Nanobody mutations on a helical face of an HD domain protein

The surface covered by the binder in these notes is built mostly from helices, with a few loop residues at its edge. It is a mixed surface: greasy and aromatic side chains lie close to acids, bases and small polar groups. It belongs to an HD domain-containing protein from an Actinomycetota bacterium, and the sequence used may be one domain of a longer protein. The binder is a nanobody, a single antibody domain that reaches its target mainly through three loops, CDR1, CDR2 and CDR3. Structures and outcomes alike were computed here, and nothing was measured in a laboratory.

Target sequence: MSKISHLAKRFVLSLVPAQVQEIERQWVHSVLTPSEFDLWNKMMAQDRRHSVLVGRRFVKYRPSSNSSEIAGALLHDVGKSAARLGTLARVIATLVGSRTNRFRQYHDHEAIGAAMLRSIGSDEITIVMVEGSCVGELKNALNRADDI

Starting nanobody: QVQLVESGGGLVQAGGSLRLSCAASGNLRGLNIMGWYRQTPGSQRELVATIIMGSRNSAGNTNYVDSVKGRFTISGDNAKNTVYLQMSSLKPEDTAVYYCNLVKINIADLTEYNYWGQGTQVTVSS

Structure prediction before any mutation:
């Protein structure tokens, strides 16, 4: 009895932080291209909330960041939502997955996300950040932002 | 430390057109929402239109009060940090002082900063 009530309470509390505030959504809308925003909206609510937290922390750690870099921070987990994306994105995810044959696919979502962004014409820096292949201060800022 | 400079007000006959401009300068780092409010004597300022500046997505980046939809168009020039209000099919009830507004939001902590212009008179004669 108390074990079930405890789990129900934890489940309810975990749902509350999943909300993106309207001003945060307007910010995301202004940073992303129309096609990028469509992808972001198809993400799970918890993933959208996480992406916003990462994006805001990224701007904090890199105040000179531009929209393409901020887009990379916002979309870094977009590959996790492959099953909810359109037919083209699912085909890309399948092709990327079939080429990933080492280390049990622990990098698959990064490669999938990068391929999705290439298919919609995202800026190269956005793609490189989502792919996990950026370096230097950009990589450091993204890692700090994602270390939640 | 943002300055707003409005221009383009004046006297116009009903049915006519005017274009308002507002140029922003100073520290514009952050999310910038610009637009216009209007005020008649004895009333509070009424929202007219807003635009999110610097947006890479134009769908849904503007907002209008119902009384001006289809007659007024807000637009921005991000390179000049300038917003425009094209006012068409003007009516005597559009007569007011029009104020440029800029809300700057620091995305890291969501702090809001609110800036106002000095206002420009628009008078629509019948």
């Amino acid at each position: 009895m108390s074990k079930i009530s405890h789990l129900a309470k934890r489940f309810v509390l975990s749902l509350v932080p999943a909300q993106v505030q309207e001003i945060e959504r307007q910010w995301v809308h202004s940073v992303l291209t129309p096609s990028e925003f469509d992808l972001w909206n198809k993400m799970m609510a918890q993933d959208r909330r996480h992406s916003v937290l990462v994006g805001r922390r990224f701007v904090k750690y890199r105040p000179s960041s531009n929209s393409s870099e901020i887009a990379g921070a916002l979309l870094h987990d977009v590959g996790k939502s492959a099953a909810r994306l359109g037919t083209l994105a699912r085909v890309i995810a399948t092709l990327v997955g079939s080429r990933t044959n080492r280390f049990r696919q622990y990098h698959d979502h990064e490669a999938i996300g990068a391929a999705m962004l290439r298919s919609i014409g995202s800026d190269e820096i956005t793609i490189v950040m989502v792919e996990g292949s950026c370096v230097g201060e950009l990589k450091n800022a993204l890692n700090r932002a994602d270390d939640i | 430390q943002v300055q707003l400079v409005e221009s383009g007000g004046g006297l116009v006959q009903a049915g006519g057109s005017l274009r308002l401009s507002c140029a922003a300068s100073g520290n514009l780092r952050g999310l910038n929402i610009m637009g216009w409010y209007r005020q008649t004597p004895g009333s509070q300022r009424e929202l007219v239109a807003t635009i999110i500046m610097g947006s890479r997505n134009s769908a849904g980046n503007t907002n209008y009060v119902d009384s001006v939809k289809g007659r007024f168009t807000i637009s921005g020039d991000n390179a000049k940090n300038t917003v425009y209000l094209q006012m068409s099919s003007l009516k005597p009830e559009d007569t007011a002082v029009y104020y440029c507004n800029l809300v700057k939001i620091n995305i890291a902590d969501l702090t809001e900063y609110n800036y106002w212009g000095q206002g420009t008179q628009v008078t629509v004669s019948s």

Residues are numbered sequentially along each chain, so the numbers differ from the usual antibody schemes. Both chains have an arginine at position 56, and the text always says which is meant.

In the starting model, CDR2 did most of the polar work. The binder's R56 formed a salt bridge with the target's E36 and D123 and hydrogen bonds at S30 and V31, while its neighbor N57 bonded to the target's H29. CDR3 laid I105, I107 and L110 against the target's I23, W27, E24 and R56, and L31 in CDR1 packed on I23 and W27. Each design below changed the parent, meaning the best design so far, and each mutation is worth a guess before reading on.

The first design carried L110D, in CDR3. It was predicted to bind much more weakly, so the starting nanobody remained the parent. L110 had packed against the target's E24 and R56. D110 formed a salt bridge with the target's R56, but the packing was gone, the modelled pose shifted, and N57 no longer packed on H29. A likely reason is charge: an acid was placed beside the target's own acid, E24, where a greasy side chain had been.

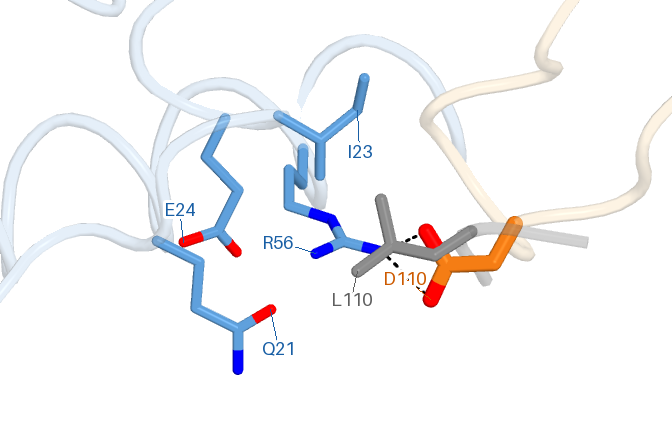
L110D, with the old side chain in gray, the new one in orange and the target's Q21, I23, E24 and R56 in blue. The close-ups each come from a single predicted structure, whose polar contacts are dashed; the discussion ignores those that don't recur across predictions.

Next came R29H, in CDR1. This design was predicted to bind about as tightly as the parent, which was kept. R29 had made a hydrogen bond to the backbone of the target's P63, and H29 made no lasting contact with the target at all. The lost bond probably contributed little, perhaps because it lay apart from the main contacts.

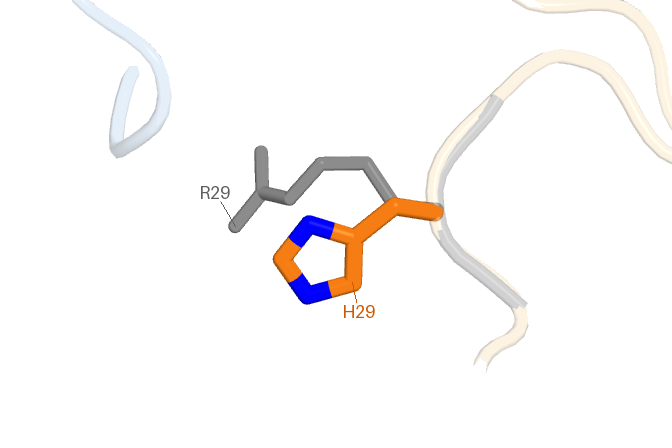
R29H, with the old binder laid onto the new pose and no target residue close enough to be drawn.

S55N was a small-looking mutation in CDR2, exchanging one polar residue for another. The prediction was much weaker binding, and the parent stayed. S55 had packed on the target's S30; with N55, the model no longer gave a pose that could be trusted, so the new contacts cannot be read. Asparagine is larger than serine, and there may be little room for the extra size.

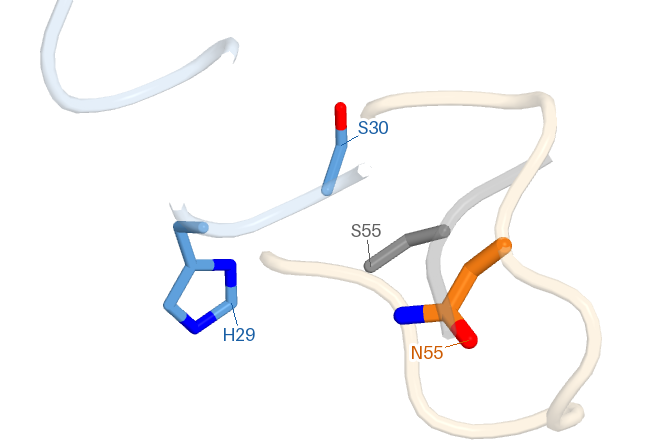
S55N, with the variant laid onto the earlier design's pose and the target's H29 and S30 drawn.

The mutation I52T, also in CDR2, put a polar side chain where a greasy one had been. It was predicted to make no real difference to binding, and the parent carried on. I52 had only grazed the target's Q26 and S30, whereas T52 made a hydrogen bond to Q26. Around it, some contacts of S55, R56 and N57 were rearranged, and L110 gained packing on I23. The new bond may simply have been offset by the contacts lost nearby.

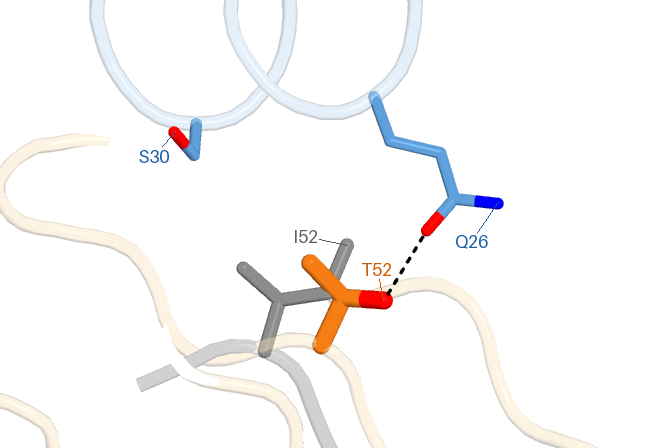
I52T, with the target's Q26 and S30 drawn.

R56F replaced the charged residue at the center of CDR2 with an aromatic one. Binding was predicted to be much weaker, and the parent was retained. The binder's R56 had paired with the target's E36 and D123, bonded to S30 and V31, and packed on S67. For F56 the model offered no dependable placement. Phenylalanine has no charge to offer the two acids, which is the plainest explanation.

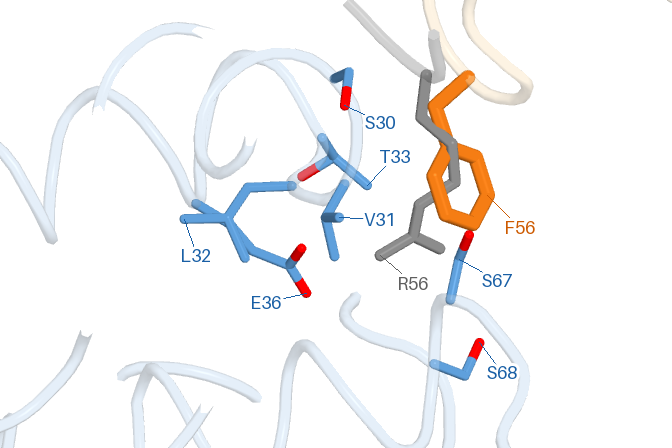
R56F, with the target's S30, V31, L32, T33, E36, S67 and S68 drawn.

In CDR3, A108Y swapped a very small side chain for a large aromatic one. The design was predicted to bind more weakly, and the parent did not change. A108 had packed on the target's K60 while its backbone bonded to the target's R56. Y108 kept both contacts and added a hydrogen bond to K60, and L110 also gained packing on I23. More contacts did not mean a better prediction here; the larger side chain may have fitted poorly in a tight space.

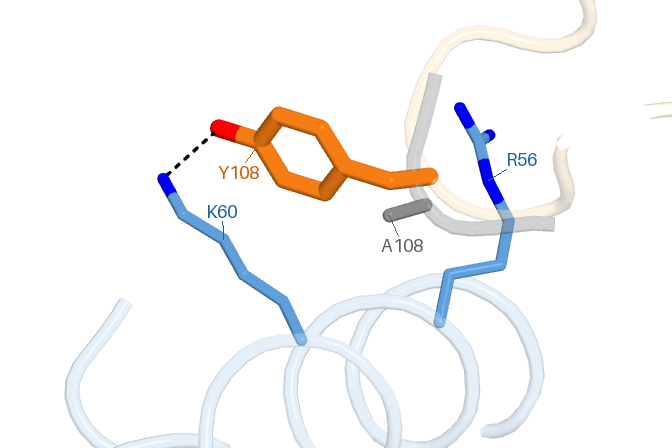
A108Y, with the target's R56 and K60 drawn.

The following design combined R29G + I52L + R56Y, one mutation in CDR1 and two in CDR2. Together they were predicted to bind much more weakly, and the parent was kept. R29 had bonded to the backbone of P63, I52 had grazed Q26 and S30, and the binder's R56 had held E36 and D123. None of the three new side chains could be placed with confidence. The loss of the arginine's charge is a reasonable suspect, but the design cannot separate the three effects.

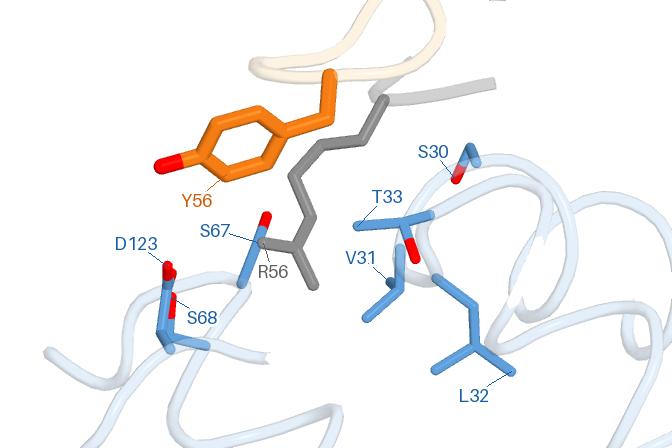
R56Y, with the variant laid onto the earlier design's pose and the target's S30, V31, L32, T33, S67, S68 and D123 drawn.

I52V returned to the same CDR2 position with a slightly smaller greasy residue. This design was predicted to bind more tightly, and it became the new parent. I52 had lightly touched the target's Q26 and S30; V52 touched only S30, and just as lightly. The contacts do not account for the gain.

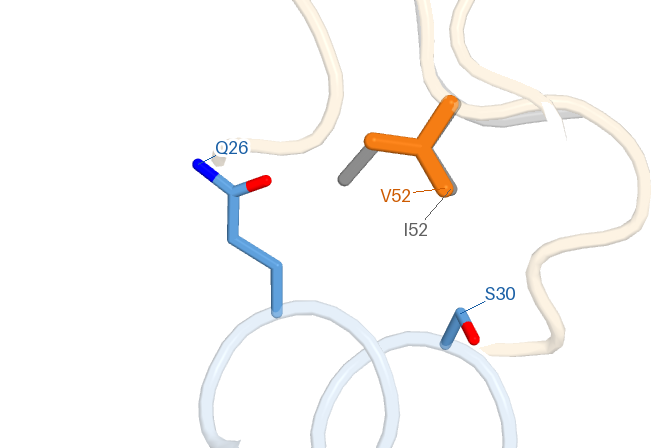
I52V, with the target's Q26 and S30 drawn.

With V52 in place, I105Y exchanged a greasy CDR3 residue for an aromatic one that also carries a hydroxyl group. It was predicted to bind more tightly, and so the parent now held both V52 and Y105. I105 had packed on the target's I23, and Y105 did the same. Since the listed contact was unchanged, the reason for the improvement remains open.

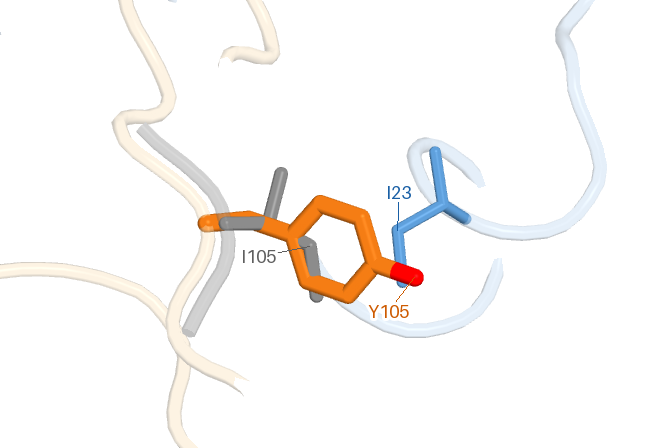
I105Y, with the target's I23 drawn.

A108L tested a greasy side chain at the CDR3 position where tyrosine had been tried. It was predicted to bind more weakly than the parent, which was kept. L108 preserved the packing on the target's K60 and the backbone bond to its R56, although R29 lost its bond to P63. As with tyrosine, the local contacts survived while the prediction fell, which again fits a site that favors a small residue.

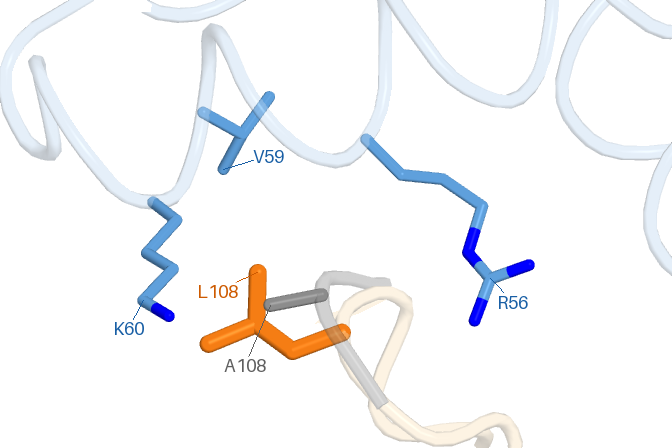
A108L, with the target's R56, V59 and K60 drawn.

I107T, one position earlier in CDR3, made a greasy residue smaller and more polar. The result was a prediction of much weaker binding, and the parent stood. I107 had packed on the target's W27 and R56, with a backbone hydrogen bond to that same arginine. No reliable pose was found for T107. Threonine offers less greasy surface to the tryptophan, and this may be what the interface could not spare.

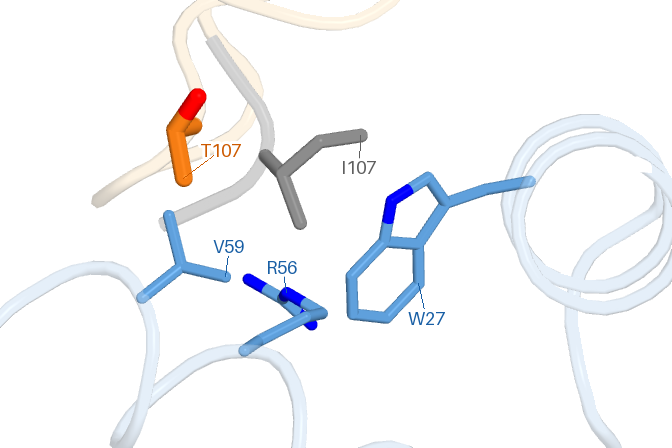
I107T, with the variant laid onto the earlier design's pose and the target's W27, R56 and V59 drawn.

Y105L put a greasy residue back at position 105, though not the original one. It was predicted to bind much more weakly, leaving Y105 in the parent. L105 still packed on the target's I23, but L31 and L110, which had packed on I23 as well, no longer did. The loss of this shared packing may explain the drop, though not why leucine caused it.

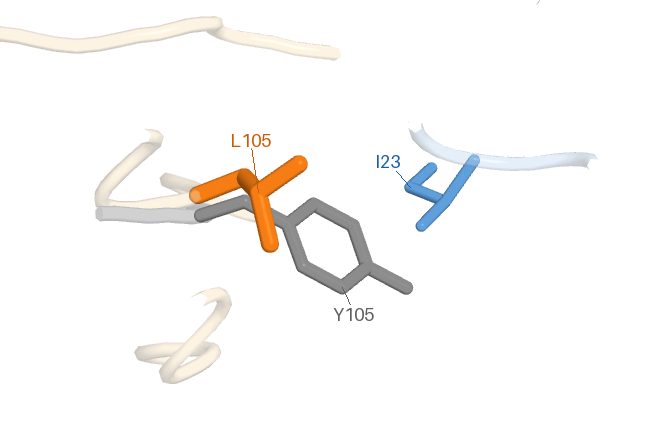
Y105L, with the target's I23 drawn.

Another combination, R56S + N57R + I107L, changed two neighbors in CDR2 and one residue in CDR3. This design was predicted to bind much more weakly, and the parent was unchanged. The binder's R56 had held E36 and D123 and by now also bonded to S68; N57 had bonded to H29 and packed on it and on P34; I107 had packed on W27 and the target's R56. With all three replaced, the model gave no trustworthy interface. Serine cannot supply the arginine's charge, but the share of each mutation is unknown.

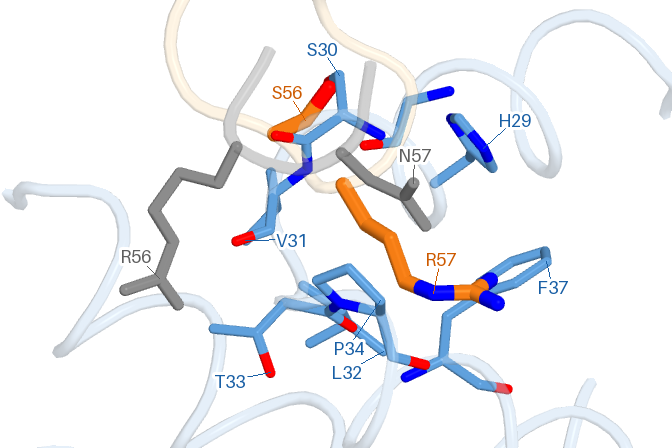
R56S and N57R, with the variant laid onto the earlier design's pose and the target's W27, H29, S30, V31, L32, T33, P34 and F37 drawn.

L31F + Y105T + N114S joined a CDR1 mutation to two in CDR3. The trio was predicted to bind more tightly and became the parent. L31 had packed on the target's I23 and W27, and F31 packed on these and on Q26 too. T105 only brushed I23, where Y105 had packed, and position 114 had no lasting contact before or after. R29 lost its bond to P63, and L110 its packing on I23. The broader aromatic contact of F31 is a plausible source of the gain, but the mutations were not tested apart.

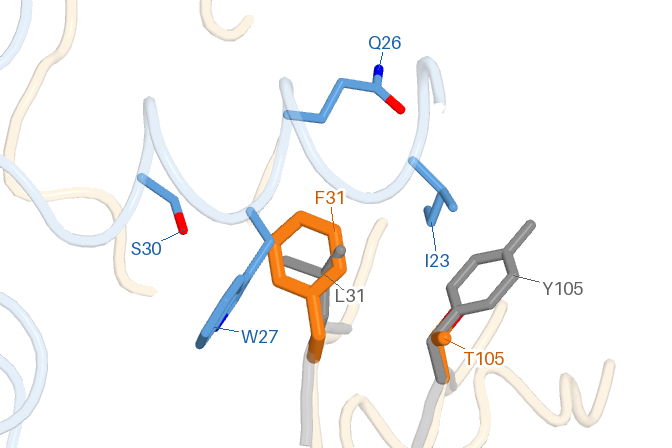
L31F and Y105T, with the target's I23, Q26, W27 and S30 drawn.

G54R, in CDR2, replaced the smallest residue with a long, charged one. Predicted binding was about the same, and the parent was kept. G54 had barely met the target's S30, and R54 did no more. The new charge apparently found no partner, which would explain the flat result.

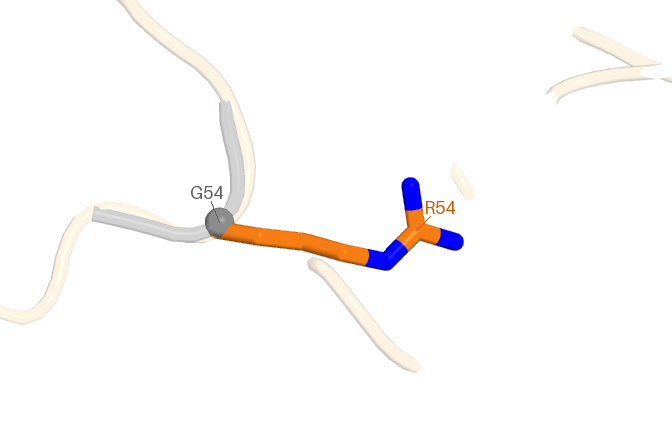
G54R, with no target residue close enough to be drawn.

I33Q, in CDR1, turned a greasy residue polar. The design was predicted to bind much more weakly, so the parent held its place. I33 had lightly touched the target's I23 and Q26; Q33 kept only the touch on Q26, even as R29 regained its bond to P63. A polar side chain probably suits the greasy surroundings of I23 badly, though such light contacts hardly explain so large a drop.

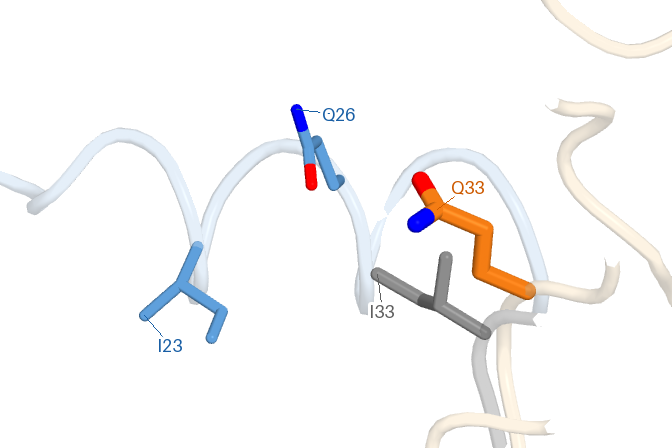
I33Q, with the target's I23 and Q26 drawn.

The best design overall was therefore the L31F + Y105T + N114S design. Compared with the starting nanobody it carries L31F, I52V, I105T and N114S, and it was predicted to bind much more tightly, with a confidently modelled interface.

Final nanobody: QVQLVESGGGLVQAGGSLRLSCAASGNLRGFNIMGWYRQTPGSQRELVATIVMGSRNSAGNTNYVDSVKGRFTISGDNAKNTVYLQMSSLKPEDTAVYYCNLVKTNIADLTEYSYWGQGTQVTVSS

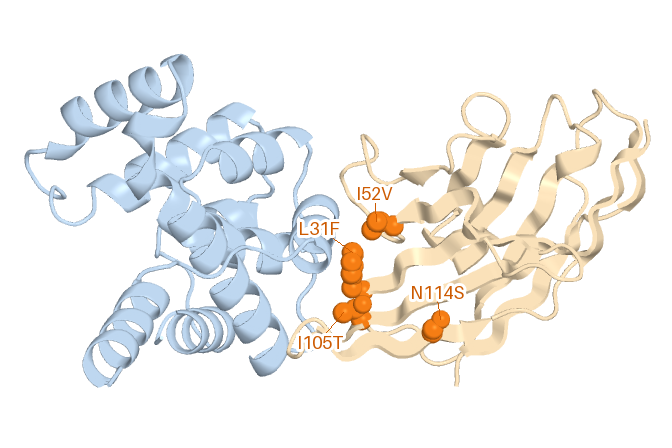
The whole final complex, with the target in pale blue, the binder in pale orange and the side chains that differ from the start as orange spheres.

What does this target want from a binder? The predictions favor, above all, an arginine at position 56 in CDR2, facing the target's acids E36 and D123. Phenylalanine alone was predicted to be much worse there, and tyrosine and serine appeared only in combinations that also failed to improve. Beside it, a small serine at 55 is favored over asparagine. N57 keeps its contacts with H29 and P34 in the final model, but its replacement was never tested alone.

Against the target's I23, W27 and R56, the predictions favor greasy side chains at 107 and 110 in CDR3: threonine at 107 and an acid at 110 were both costly. Position 33 in CDR1 is likewise better greasy than polar. An aromatic residue at 31 looks promising, with the caution that it arrived alongside other mutations. Position 108 should stay small, since both larger residues tried there were predicted to bind more weakly.

Other positions give less certain lessons. At 52, valine was favored and threonine was neutral. At 105, tyrosine improved on isoleucine and leucine was much worse than tyrosine, while threonine was accepted as part of a successful group, so greasiness alone is no guide. Positions 29 and 54 tolerated the single changes tried, and the final model does without the bond from R29. The general cautions are to avoid removing the charge at 56, placing an acid near E24, or adding bulk at 108, and not to judge a design by its number of contacts alone.